Researcher: How does an antibody grip a site rich in glycine and alanine, where exposed backbone lies among hydrophobic side chains and a few charges? That is the problem posed by EIIBC-Fru from the Terrabacteria group.

The target is: MKVVAVTSCATGIAHTYMAAEAIMKVCKERGYKCKVEKQGALGLEDKLRDRDIKEADLIVFANDVGLTKAERFEPYKDKIFQTKPHEVIKDPNIIFSGK

The starting antibody Fv is: VH: EVQLVESGGGLVQPGGSLRLSCAASGFTFSDSLMNWVRQAPGKGLEWVGEILSKSEGGTTHYAESVKGRFTISRDDSKNSLYLQMNSLKTEDTAVYYCARIDSDYIGGRLVPTGFDPWGQGTTVTVSS VL: DIVMTQTPLSLSVTPGQPASISCKSSQSLLVGEDKTFLNWVLQKPGQSPQRLIYEASNRASGVPDRFSGSGSGTDFTLKISRVEAEDVGVYYCMQSFNLYTFGQGTKLEIK

Here is the predicted structure of the unmutated complex.
Amino acid sequence: MKVVAVTSCATGIAHTYMAAEAIMKVCKERGYKCKVEKQGALGLEDKLRDRDIKEADLIVFANDVGLTKAERFEPYKDKIFQTKPHEVIKDPNIIFSGK
Amino acid sequence: EVQLVESGGGLVQPGGSLRLSCAASGFTFSDSLMNWVRQAPGKGLEWVGEILSKSEGGTTHYAESVKGRFTISRDDSKNSLYLQMNSLKTEDTAVYYCARIDSDYIGGRLVPTGFDPWGQGTTVTVSS
Amino acid sequence: DIVMTQTPLSLSVTPGQPASISCKSSQSLLVGEDKTFLNWVLQKPGQSPQRLIYEASNRASGVPDRFSGSGSGTDFTLKISRVEAEDVGVYYCMQSFNLYTFGQGTKLEIK
Repeated sequence: MKVVAVTSCATGIAHTYMAAEAIMKVCKERGYKCKVEKQGALGLEDKLRDRDIKEADLIVFANDVGLTKAERFEPYKDKIFQTKPHEVIKDPNIIFSGK
Repeated sequence: EVQLVESGGGLVQPGGSLRLSCAASGFTFSDSLMNWVRQAPGKGLEWVGEILSKSEGGTTHYAESVKGRFTISRDDSKNSLYLQMNSLKTEDTAVYYCARIDSDYIGGRLVPTGFDPWGQGTTVTVSS
Repeated sequence: DIVMTQTPLSLSVTPGQPASISCKSSQSLLVGEDKTFLNWVLQKPGQSPQRLIYEASNRASGVPDRFSGSGSGTDFTLKISRVEAEDVGVYYCMQSFNLYTFGQGTKLEIK
């Protein structure tokens, strides 16, 4: 299973990274491939390539602000799980609740 | 020459209002996360609030001591940051600094590098 | 809120001698293996604050190598291996983990 995610938190710099870490950790525990783009207040890190998005089985949006270049995901709306950074930090297993 | 210059400080009575400005130059202001930090006479530094970049809707956060009384705004066309201070109290007396939270790519990773630059500060005195 | 506690609050040092300042946070500032949201700031007399150390141990551009930062989690230390007259000022630790909080400051004086 291939998981891609985008994290973006308005509350402090660290929370974007905390959400990303939580997603990567739960994917690792399940043996899934995972890549997380971080759209923090300081900039974009680990940008997802178009191939990463196309090949994903699950797309996670963990954001409480608008996402940059969200149109990249429009063809794959049926694969998107929408959540908040705080919810993922609290319990990252929620990203698998719709399977 | 990355630079921040504050202005608008002065003497104001308790309950009054004052608007501070911060003029930015030498960097892409519209991409930046901006902050206000204050220092009361003889005291330490106190964070006042932040405003995110325009692309994130200009989201703001405030210290509890100023929440509901202070409003941060930005005008990216003028490279300017503002602090609207209402219902001023004597404990708001301080030098007010604007500061950018900075970052850099170091070893291929985006690293937050702290507040840089800081402005020279502008003095607000709240006194009867 | 994350509380930042510095010790000592005042330090008087003979030129050429080492100095050490401690900073404790009320919660961990570490994310993952490698991101630590602690900063050190120096305010020299009559000047604006200036960046000194970021991510606990990285010196900002132009900061002499006699300054070093260490620690992770909740316990952090700033060391000056040989204090010089220009090092006089107030040193603040600052967390950038959840918004921003400064320590009380440590005033460094030359005796």

Modeller: Every structure and outcome here is computed, and none comes from an assay. HC and LC mark the antibody's heavy and light chains, and numbering runs sequentially along each chain.

Researcher: What does the first step, HC Y105W/LC K35R, do?

Modeller: HC Y105 hydrogen-bonds to the backbone of target L44, and LC K35 rests against target Y17. The pair is predicted to impair binding severely. No reliable pose emerges to show why, and the starting design stays.

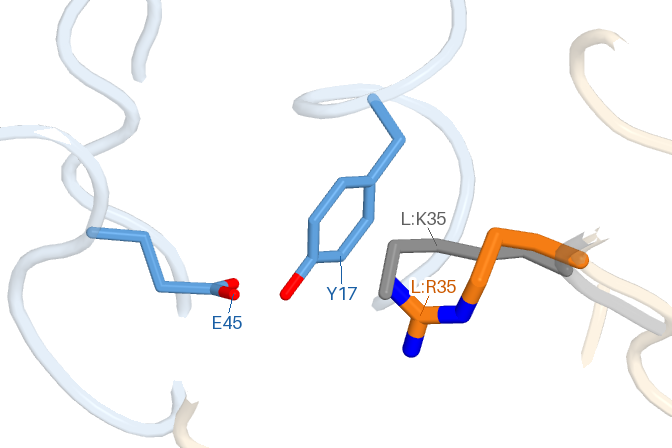
LC K35R is shown near target Y17 and E45, with the old side chain gray, the new one orange and target residues blue. Here and below, any dashes link polar atoms that lie close in one sampled model; the text follows the consensus of the predictions, so the two can differ.

Researcher: What about LC K35R/N98D?

Modeller: LC K35 starts against target Y17, and LC N98 against target H15. Computed binding goes up, making this the best design so far. LC R35 keeps the tyrosine contact and adds a salt bridge to target E45, while LC D98 only grazes the histidine. HC E50 and H61 gain hydrogen bonds to the target, though HC S103 loses its own. Charge pairing plausibly helps, but neither substitution is isolated. HC Y105W now looks the likelier cause of the earlier drop.

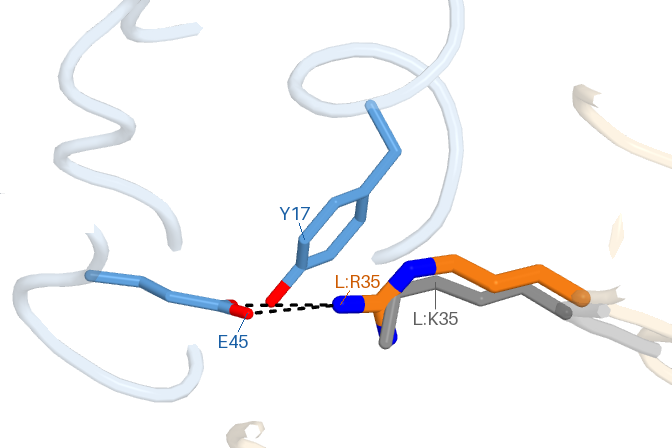
LC K35R is drawn with target Y17 and E45.

Researcher: Building on that, how does LC F37L fare?

Modeller: LC F37 lies against target I13 and A14. With leucine, computed binding goes down sharply, so phenylalanine stays. There is no dependable pose, but this hydrophobic patch probably needs the broad, flat ring.

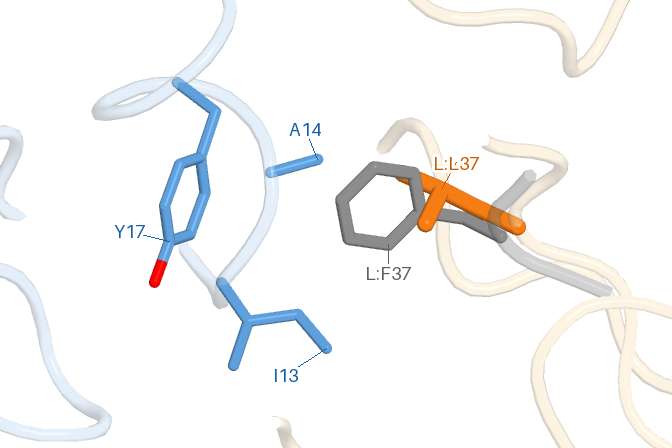
LC F37L is overlaid on the earlier design's pose, beside target I13, A14 and Y17.

Researcher: And HC T59W/P112I?

Modeller: HC T59 touches target A10, and HC P112, in CDR-H3, touches target I13 and L42. The variant is far inferior by the score and is dropped. It cannot be placed with confidence. Tryptophan may crowd the site, or losing proline may loosen the loop.

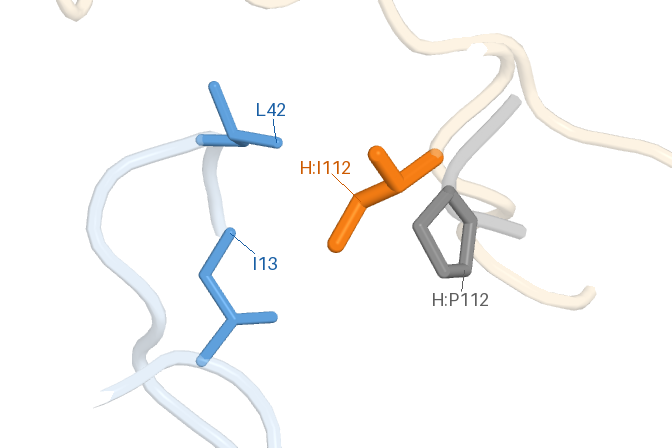
HC P112I appears with target I13 and L42.

Researcher: What happens with HC L52F/S103N?

Modeller: HC L52 contacts target A10 and A41, and HC S103 contacts target L42. This step is predicted to diminish binding greatly and is not kept. Those contacts survive, and HC F52 also reaches target G12. However, the hydrogen bonds from HC E50 to target G12 and from HC H61 to target T11 disappear, as does the LC R35 salt bridge. The added bulk may push polar partners out of alignment.

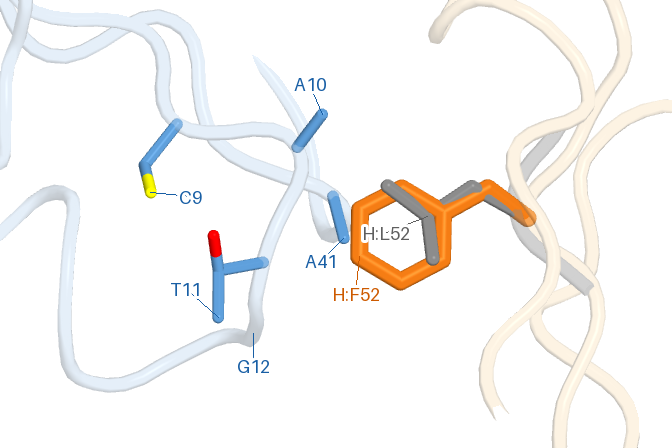
HC L52F is shown among target C9, A10, T11, G12 and A41.

Researcher: How about HC L33I/LC F37R?

Modeller: HC L33 only brushes target G12, I13 and A41, whereas LC F37 covers target I13 and A14. Computed binding goes down steeply, and both are discarded. No trustworthy pose results. Putting a charge on that hydrophobic patch is a likely cause, although the HC substitution may contribute.

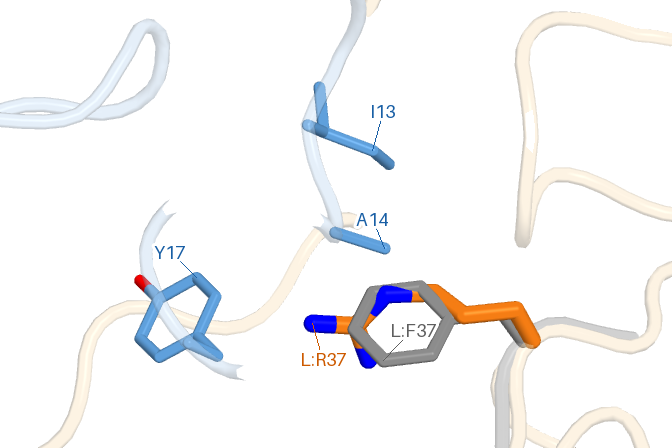
LC F37R is laid onto the earlier design's pose, near target I13, A14 and Y17.

Researcher: What comes of LC R35P/D98A?

Modeller: LC R35 engages target Y17 and E45, while LC D98 skims target H15. The result is far inferior by the score, so neither is adopted. The pose is uncertain, but proline cannot form the salt bridge and may distort CDR-L1. The alanine's share is unknown.

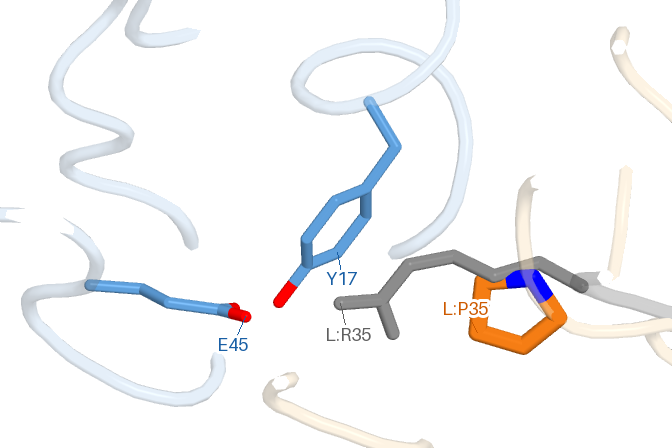
LC R35P is superimposed on the earlier design's pose, with target Y17 and E45.

Researcher: What does HC E56R do?

Modeller: HC E56, in CDR-H2, hydrogen-bonds to target S8 and sits against G40 and A41. Arginine is predicted to improve binding and joins the best design so far. It keeps the target S8 and A41 contacts and adds hydrogen bonds to target T68 and the Q39 backbone. Its reach and hydrogen-bond donors probably suit these oxygen atoms.

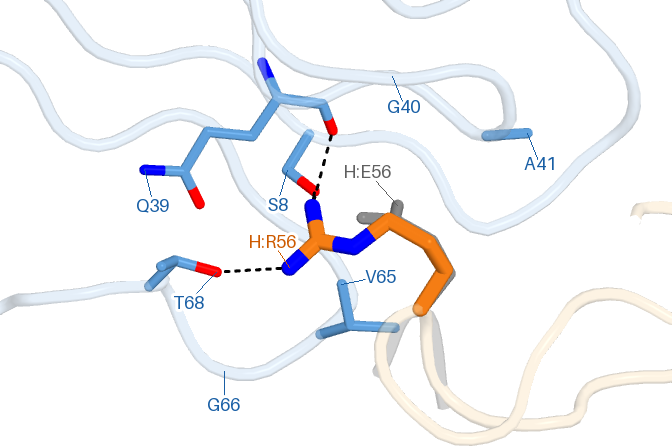
HC E56R is drawn with target residues including S8, Q39, A41 and T68.

Researcher: And HC L110I?

Modeller: HC L110 lies against target L42 and G43, and its backbone hydrogen-bonds to target E45. Computed binding is essentially unchanged, so the best design so far keeps leucine. Isoleucine preserves those contacts and adds packing against target E45, while some HC contacts elsewhere fade. These similar side chains seem roughly interchangeable here.

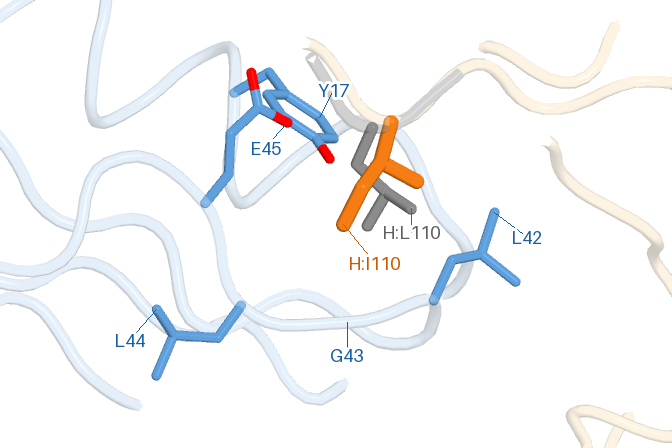
HC L110I appears beside target L42, G43 and E45.

Researcher: How does HC I101M compare?

Modeller: HC I101 touches target I13 and L42. Methionine is predicted to impair binding and is set aside. It loses target L42, and hydrogen bonds from HC E50, T59 and H61 vanish, despite new LC contacts. A flexible chain may brace this spot less well than a branched one.

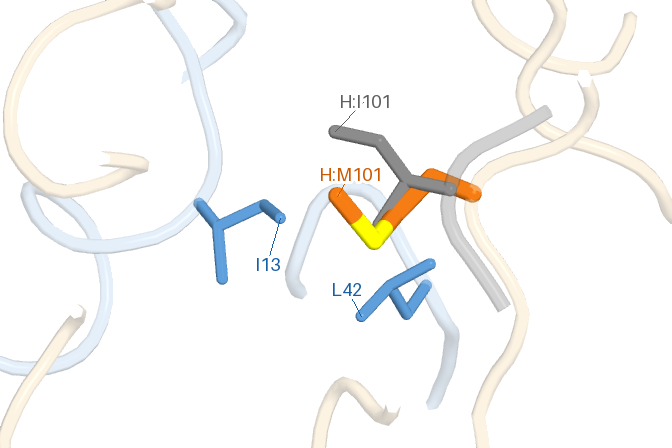
HC I101M is shown with target I13 and L42.

Researcher: What about HC R56I/I101Y?

Modeller: HC R56 hydrogen-bonds to target S8, Q39 and T68 and touches A41, while HC I101 meets target I13 and L42. The pair is inferior by the score and is not retained. HC Y101 keeps both neighbors, but HC I56 holds only target A41. Losing hydrogen bonds without wider packing at that position could explain it, though the tyrosine may also matter.

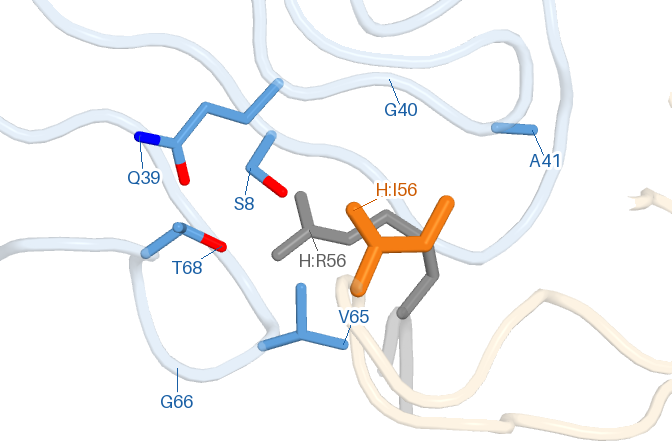
HC R56I is drawn near target S8, Q39, A41 and T68.

Researcher: What follows from HC D102G/LC R35Y?

Modeller: HC D102 hardly reaches target L42, and LC R35 contacts target Y17 and E45. Computed binding goes down, so both are left behind. HC G102 remains marginal, and LC Y35 still meets target Y17 but forms no salt bridge. That loss, or a more flexible CDR-H3, may be responsible.

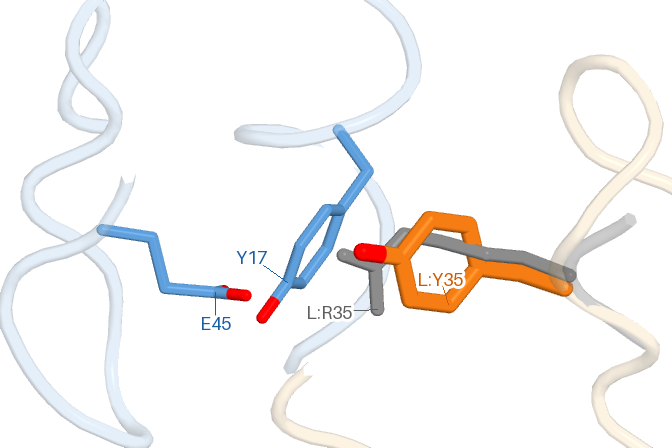
LC R35Y appears with target Y17 and E45.

Researcher: And HC R56F/L110I?

Modeller: HC R56 has its hydrogen bonds to target S8, Q39 and T68, and HC L110 lies along target L42, G43 and E45. This step is predicted to boost binding, and both enter the best design so far. HC F56 gives up the hydrogen bonds but spreads across target C9, A10, G40, A41 and V65, while HC I110 matches leucine's contacts. Since HC L110I alone makes little difference, phenylalanine probably supplies the gain. Small target residues seem to offer a shallow surface that a ring covers better than isoleucine does.

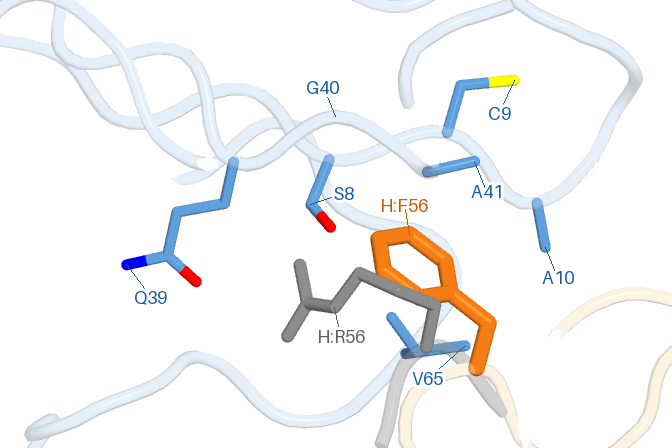
HC R56F is shown among target residues including C9, A10, G40, A41 and V65.

Researcher: How does HC R109D/LC Y100H fare?

Modeller: HC R109 leans on target E45, and LC Y100 lightly brushes target G12 and I13. The pair is predicted to diminish binding greatly and is rejected. HC D109 puts a negative charge close to target E45, while LC H100 only skims target I13. Repulsion is a plausible cause, though the two effects cannot be separated.

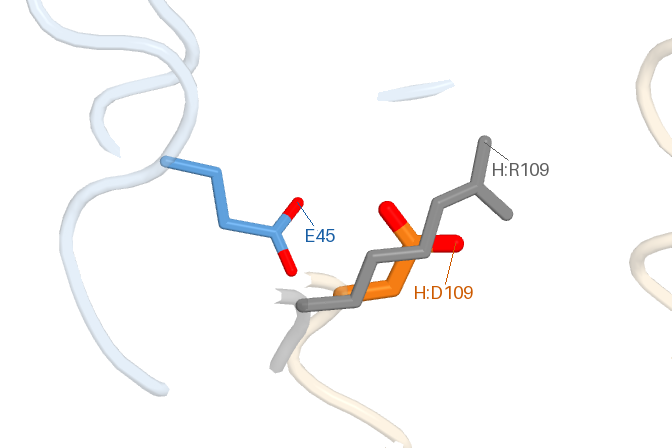
HC R109D is drawn beside target E45.

Researcher: What does HC I110N/LC F37I do?

Modeller: HC I110 touches target L42 and G43 and bonds to target E45 through its backbone, while LC F37 covers target I13 and A14. Computed binding goes down a long way, and neither is kept. HC N110 gains a hydrogen bond to target E45 but loses G43, and LC I37 scarcely reaches target A14. Lost ring packing would fit the other LC F37 variants, though asparagine may add to the cost.

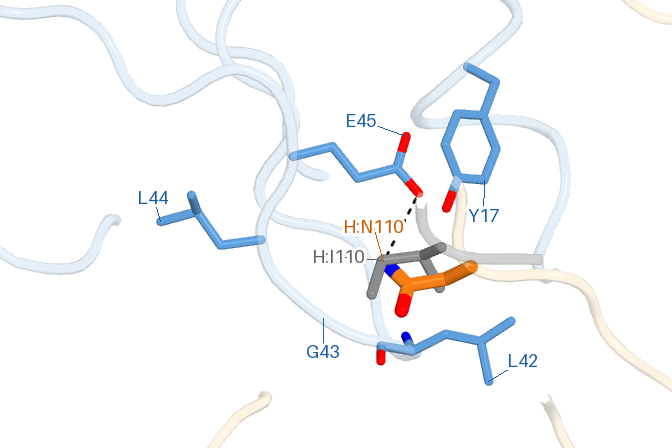
HC I110N appears with target L42, G43 and E45.

Researcher: Which design is best overall?

Modeller: The one carrying HC E56F/L110I and LC K35R/N98D. It is far superior to the start by the score, and its interface is confidently predicted, with LC D98 now hydrogen-bonding to target H15.

Its sequence is: VH: EVQLVESGGGLVQPGGSLRLSCAASGFTFSDSLMNWVRQAPGKGLEWVGEILSKSFGGTTHYAESVKGRFTISRDDSKNSLYLQMNSLKTEDTAVYYCARIDSDYIGGRIVPTGFDPWGQGTTVTVSS VL: DIVMTQTPLSLSVTPGQPASISCKSSQSLLVGEDRTFLNWVLQKPGQSPQRLIYEASNRASGVPDRFSGSGSGTDFTLKISRVEAEDVGVYYCMQSFDLYTFGQGTKLEIK

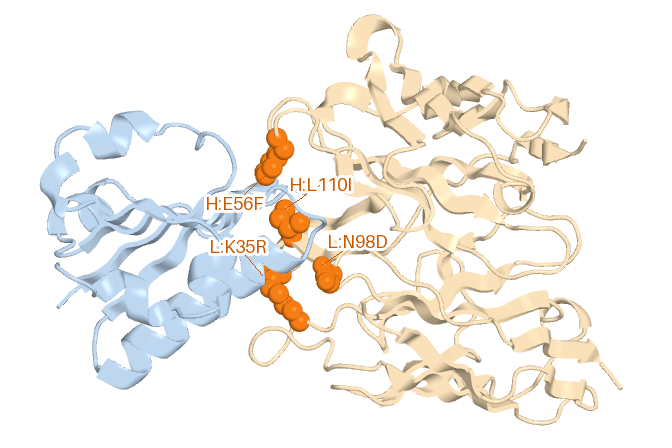
The final complex shows the target in pale blue and the binder in pale orange, with side chains that differ from the start as orange spheres.

Researcher: So what does this target want from a binder?

Modeller: The predictions favor aromatic cover: LC F37 over target I13 and A14, and HC F56 over the small residues around target A10 and A41. They favor nonpolar side chains around target L42, supplied by HC I101, HC P112 and leucine or isoleucine at HC 110. Near target E45 they favor positive charge, as in LC R35 and HC R109, although that evidence comes from paired substitutions.

They argue against removing the LC F37 ring or putting methionine at HC 101. More tentatively, they disfavor an acid beside target E45 and extra bulk at HC 52, 59 or 105. A new contact seems worth little if it disturbs existing ones, such as the hydrogen bond from HC E50 to the target G12 backbone.